The target is a phosphoesterase from Acidobacteriota, possibly a single domain of the protein: MLVGLISDTHGLMREQALAALQGSELIIHAGDVGDYNIIKRLSDLAPVVAIRGNIDRGECVQRLPESAVAEAGPARIYVLHDIQRLCLNPAAAGFHVVVSGHSHKHGRSERGGVLYLNPGSAGPSRFRLPVTVARLDLRSTPWSVDFIDLLAGDSHPRQSGLQCG

The starting design is a 67-residue minibinder: MRKVAMNVRELSDGSYRLLVFIENGDHYDIPIDEPEDVLKPFQPDDAIDISENDPDYLYVAKKYGLQ

In silico complex, binder last:
Amino acid sequence: MLVGLISDTHGLMREQALAALQGSELIIHAGDVGDYNIIKRLSDLAPVVAIRGNIDRGECVQRLPESAVAEAGPARIYVLHDIQRLCLNPAAAGFHVVVSGHSHKHGRSERGGVLYLNPGSAGPSRFRLPVTVARLDLRSTPWSVDFIDLLAGDSHPRQSGLQCG
Amino acid sequence: MRKVAMNVRELSDGSYRLLVFIENGDHYDIPIDEPEDVLKPFQPDDAIDISENDPDYLYVAKKYGLQ
Repeated sequence: MLVGLISDTHGLMREQALAALQGSELIIHAGDVGDYNIIKRLSDLAPVVAIRGNIDRGECVQRLPESAVAEAGPARIYVLHDIQRLCLNPAAAGFHVVVSGHSHKHGRSERGGVLYLNPGSAGPSRFRLPVTVARLDLRSTPWSVDFIDLLAGDSHPRQSGLQCG
Repeated sequence: MRKVAMNVRELSDGSYRLLVFIENGDHYDIPIDEPEDVLKPFQPDDAIDISENDPDYLYVAKKYGLQ
């Protein structure tokens, strides 16, 4: 199963993000959505599990849960926005993966047999942070994660002639 | 000295939001009526990185109580 991971869109739905998430069989949005239409657009690609982030105060986005469980083939995935608010032991609870956002910094780590993932921010660029999504590939062992820099150049309209990426 | 990033978004329903990101700090998403009163013309995909002492941030912080 191929799982798309996206977070911290803050009201911006980049076409590069939709392109990078093509082929996902499930999409997880880890919060700070900003505009509920983003969830609708992601739903055109695959079923979406979405949670509410710190800034999601609008009527539709406010109804999103603060955390979620996603069943993704061999993996049971716990989703919360801010990893510092984790109040359970994921390994003891039977989770294989924890997906979070909030920091806008993409990364992976492993702890107690649990894979911790943050796809980074797909929203407005800031502080020279990369703008990213992730793909979690559960189709083979070991499971792989691919972080995709949305502004690396190969999705942009081409006019300058030369493209370096 | 901390950096601040600001962006104005038009949402799908036509409403406007001012996004304010404090480096290693709080994030704000503020409904606004008149985007021209807050920032220069529309910045579609990138926040503007400025100093926390920048007059544009200080104006926004005072106007919306971000202290």

Every structure here, and every gain, loss or lack of change, is a computational estimate rather than a measurement.

The binder meets mostly loops on the target. On strand 1, K3 and A5 lie against target F127, with A5 also touching R126, while N7, R9 and L11 meet target P124, L12 and D35 respectively. Binder S12 hydrogen-bonds to target D35. F21, on strand 2, sits among target H10, H104, R126 and F127, and on strand 3, H27 and D29 touch target H104 and I55 respectively. The binder's D45–D49 stretch adds hydrogen bonds to target R14, S125 and F127.

Each step mutates the working design, the best binder so far.

## Step 1: V4I and R9Y

With V4I and R9Y, the binder underperforms the starting design in silico. On strand 1, V4 only grazes target F127, while R9 rests on target L12. The variant cannot be placed reliably, so contacts do not show which mutation is responsible. Neither is kept.

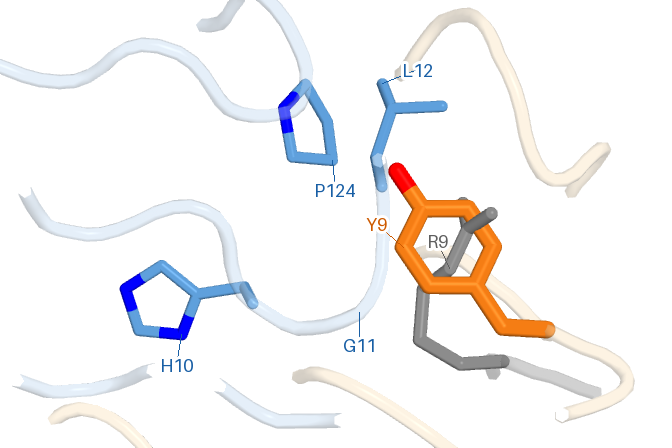
R9Y near target H10, G11, L12 and P124, with the old side chain gray, the new one orange and target residues blue. In every panel, a dashed line is a polar contact in that particular model; the text follows the consensus of the predictions, so the two can differ.

## Step 2: D49L

D49L is predicted to bind far worse and is dropped. The strand 4 aspartate lies against target R126 and F127 and hydrogen-bonds to the F127 backbone. A leucine side chain cannot make that bond, a plausible cause, though the variant has no dependable pose to check.

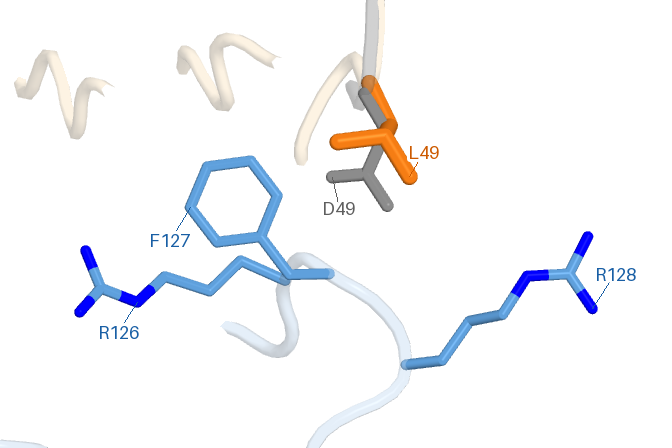
D49L overlaid on the earlier pose, beside target R126, F127 and R128.

## Step 3: N7L and D29L

The pair N7L and D29L is far inferior by the score. In the working design, which stays, N7 touches target P124 and D29 touches target I55. Leucine might seem suited to both nonpolar partners, but the variant's placement is uncertain and the loss unexplained.

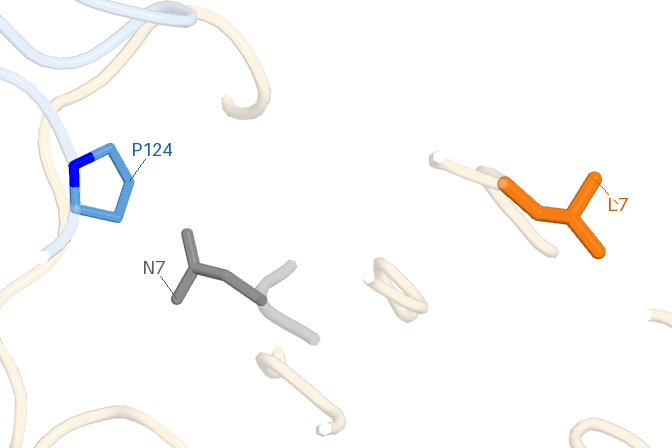
N7L overlaid on the earlier pose, beside target P124.

## Step 4: E23R and H27E

Together, E23R and H27E outperform the starting design in silico, and both enter the working design. At loop position 23, arginine leans on target F127 as glutamate does before it. On strand 3, H27 touches target H104 and hydrogen-bonds to R126, whereas E27 hydrogen-bonds to H104 and forms a salt bridge with R126.

E27 also brings negative charge near target D8 and D32, a possible cost. The new charge pairing may help, but the gain cannot be assigned to either mutation alone.

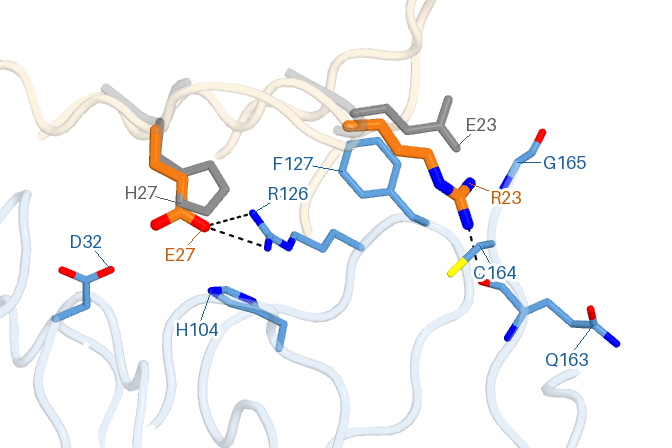
H27E and E23R, with target residues including D32, H104, R126 and F127.

## Step 5: P44G

P44G is predicted to bind better and is carried forward. Neither residue at this loop position keeps a lasting contact with the target, but nearby binder D46 gains a hydrogen bond to the backbone of target S125. Replacing rigid proline with flexible glycine may let the loop settle more favorably.

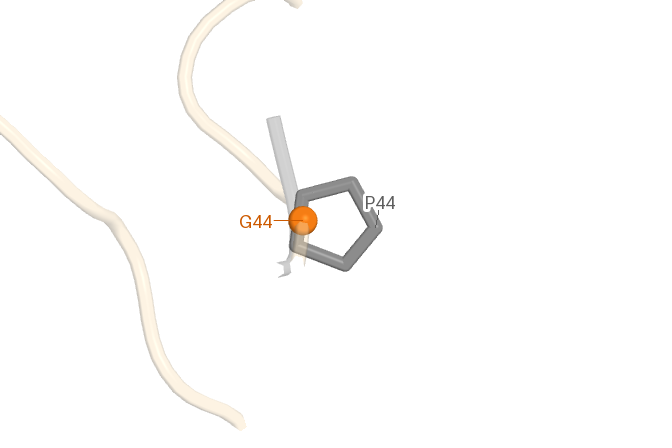
P44G, with no target residue near enough to draw.

## Step 6: L19K

L19K underperforms by a wide margin in silico and is discarded. The strand 2 leucine just brushes target H10 and P124. No reliable pose emerges for lysine, which may be costly because it puts a charge in a partly sheltered spot.

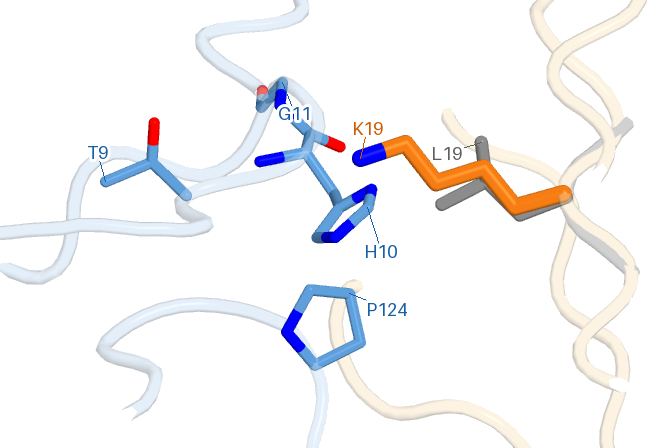
L19K overlaid on the earlier pose, near target T9, H10, G11 and P124.

## Step 7: R9W and L11A

Combining R9W with L11A gives a design that is inferior by the score, so neither stays. R9 rests on target L12, whereas W9 lies against target G11 and D35. Shortening L11 to alanine leaves little of its contact with D35. Either change on strand 1 could account for the loss.

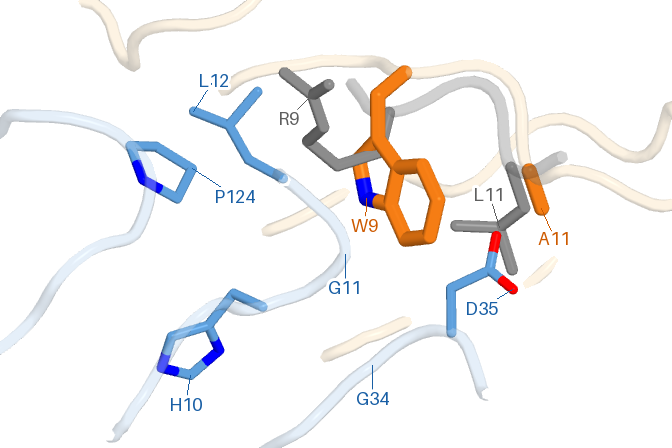
R9W and L11A, with target residues including G11, L12 and D35.

## Step 8: R23Y

Predicted binding is much worse with R23Y, and arginine remains. R23 lies against target F127. Although tyrosine could in principle stack on that ring, the variant finds no convincing placement, suggesting that arginine's charge or flexibility suits this loop better.

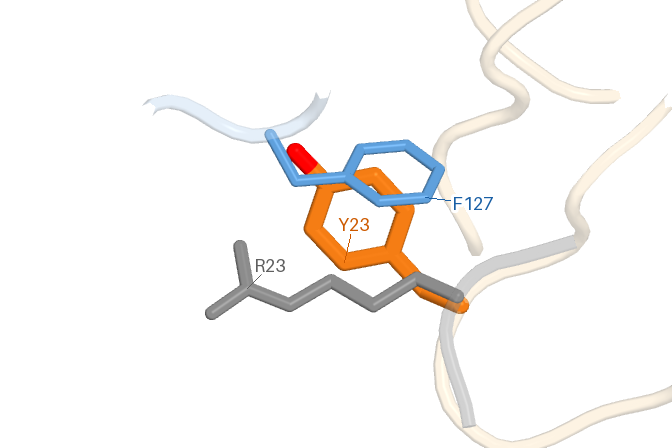
R23Y overlaid on the earlier pose, beside target F127.

## Step 9: K3L

K3L is about level with the working design by the score and is not adopted. Both lysine and leucine contact target F127 from strand 1, so the contact probably relies on the side chain's hydrocarbon portion more than its charge.

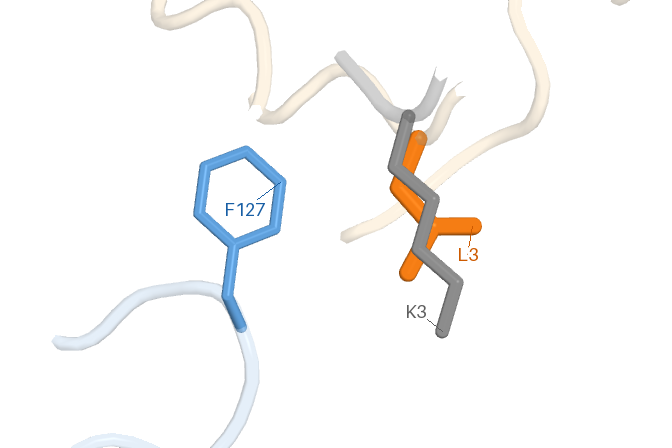
K3L beside target F127.

## Step 10: R9E

R9E is predicted to bind far worse and is rejected. The arginine's contact with target L12 gives way to an uncertain pose. Reversing the charge in the vicinity of target D35 may cause repulsion, and glutamate also offers less length to lay against L12.

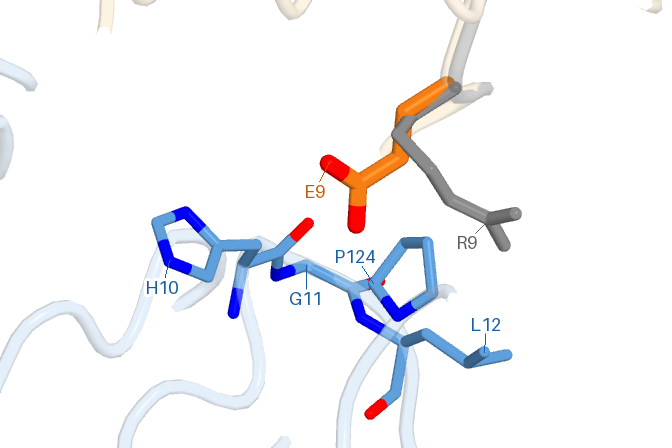
R9E overlaid on the earlier pose, near target H10, G11, L12 and P124.

## Step 11: E27D

E27D performs about the same in silico, so E27 stays. The shorter aspartate loses the hydrogen bond to target H104 and the salt bridge to R126. It also ceases to sit near target D8, though it remains close to D32. Lost attraction and reduced repulsion may cancel, or those bonds may contribute little.

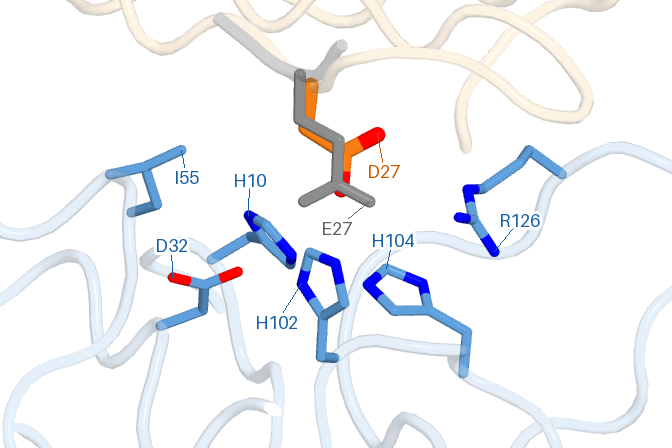
E27D among target H10, D32, I55, H102, H104 and R126.

## Step 12: F21D and E27D

F21D with E27D is far inferior by the score and is set aside. D21 still touches target R126 and F127 and adds a salt bridge to R126, but loses phenylalanine's contact with target H10, which binder L19 now lies against. D27 again lacks glutamate's bonds and sits near target D32.

Since E27D alone is neutral, F21D is the likely cause, at least in this combination. A salt bridge appears to be a poor substitute for the aromatic ring.

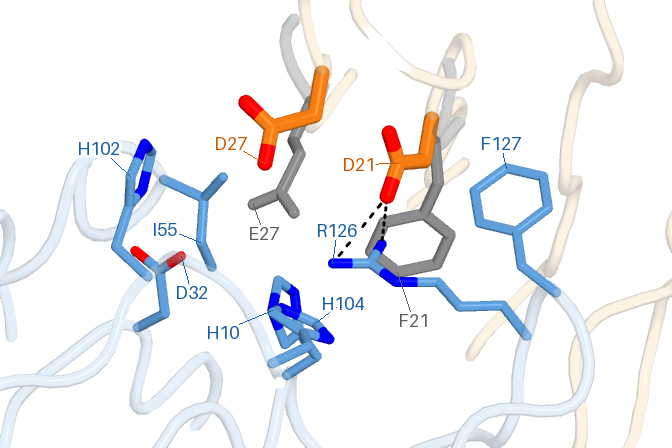
E27D and F21D, with target residues including H10, D32, H104, R126 and F127.

## Step 13: N7Y and F21L

In silico, the N7Y and F21L variant underperforms heavily, and the working design stands. Tyrosine adds bulk where N7 meets target P124, and leucine removes the ring that meets target H10, R126 and F127. Either could spoil the fit, but there is no trustworthy pose to inspect.

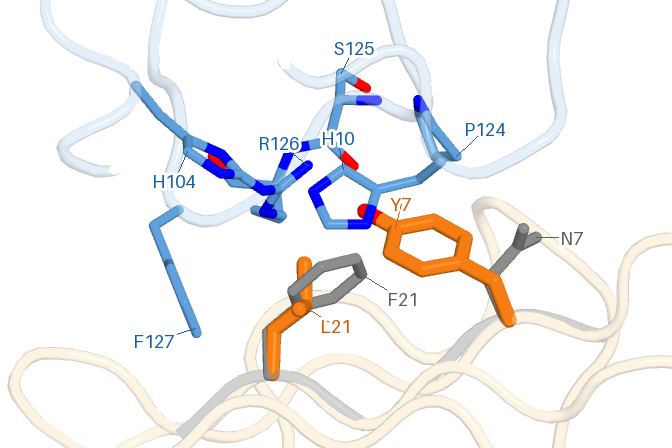
F21L and N7Y overlaid on the earlier pose, with target residues including H10, P124, R126 and F127.

## Step 14: K3P and F21Y

A binder carrying K3P and F21Y is predicted to bind much worse and is not kept. Both original residues touch target F127, and the variant's position is unresolved. Proline may disrupt strand 1, or the added hydroxyl may fit poorly among target H10, R126 and F127.

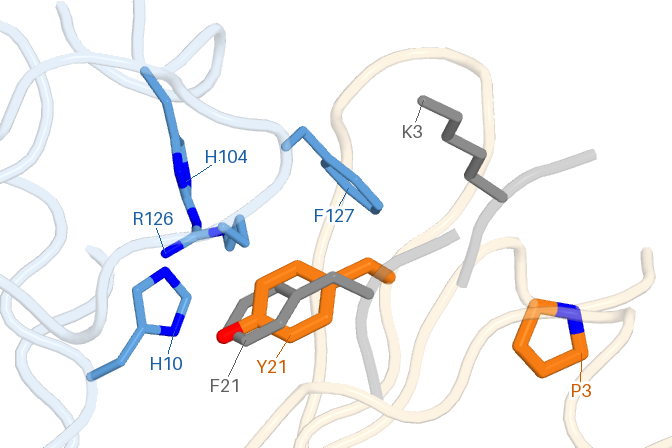
F21Y and K3P overlaid on the earlier pose, near target H10, H104, R126 and F127.

## Step 15: E27R and A47Q

E27R plus A47Q proves far inferior by the score, and both are dropped. E27 bonds to target H104 and R126, while loop residue A47 shares a backbone-to-backbone hydrogen bond with target S125. Arginine might repel R126, or glutamine might crowd the loop, but without a reliable pose both ideas are conjecture.

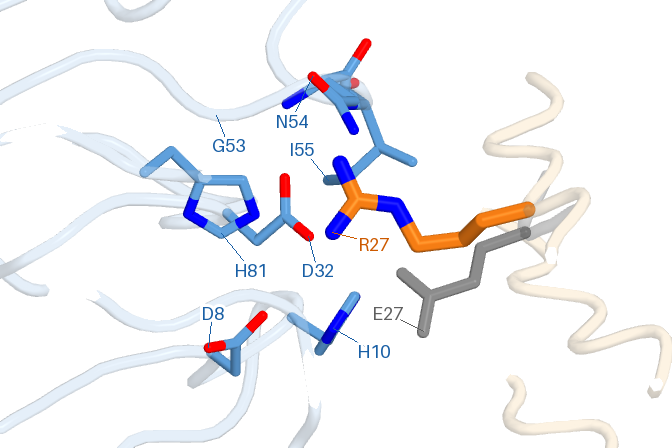
E27R overlaid on the earlier pose, with target residues including D8, H10, D32 and I55.

## Step 16: N7S and L11M

N7S and L11M together underperform greatly in silico, leaving the working design unchanged. The binder shifts, and neither new residue holds a consistent contact, whereas N7 and L11 touch target P124 and D35. Those strand 1 contacts may help set the binder's orientation.

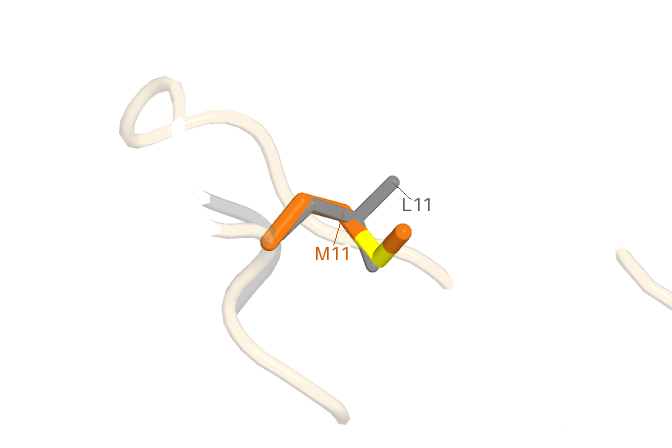
L11M with the old binder overlaid on the new pose and no target residue near enough to draw.

## The final design

The best design carries E23R, H27E and P44G: MRKVAMNVRELSDGSYRLLVFIRNGDEYDIPIDEPEDVLKPFQGDDAIDISENDPDYLYVAKKYGLQ

It is predicted to bind far better than the start, with a confidently modelled interface. Target R14 now forms a salt bridge with binder D46 and no longer hydrogen-bonds to the backbone of binder D45.

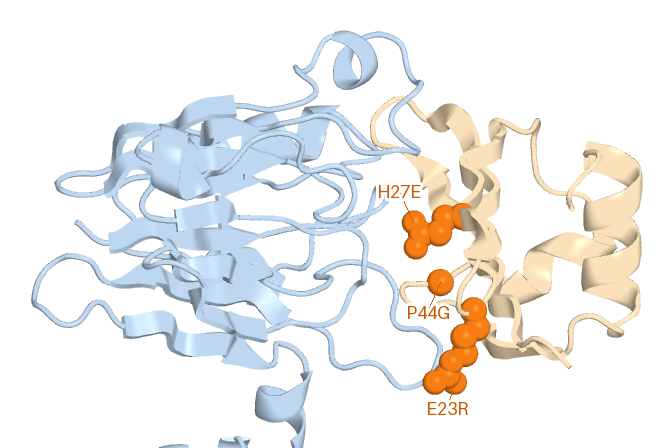
The final complex, with the target pale blue, the binder pale orange and side chains that differ from the start as orange spheres.

## What this target wants

The predictions favor a binder that surrounds target R126 and F127. That means phenylalanine at binder position 21, which also reaches target H10, aspartate at 49 to bond with the F127 backbone, and arginine at 23 together with an acid at 27. Glutamate and aspartate serve about equally at 27, as do lysine and leucine at 3. They also favor glycine at 44, ahead of the D46 and A47 bonds to target S125, and retaining N7, R9 and L11 along strand 1.

Individually, the predictions disfavor glutamate at 9, lysine at 19, tyrosine at 23 and leucine at 49. Replacements at 7, 11, 21, 29 and 47, aromatics at 9, proline at 3 and arginine at 27 also look best avoided, though that evidence comes only from paired mutations.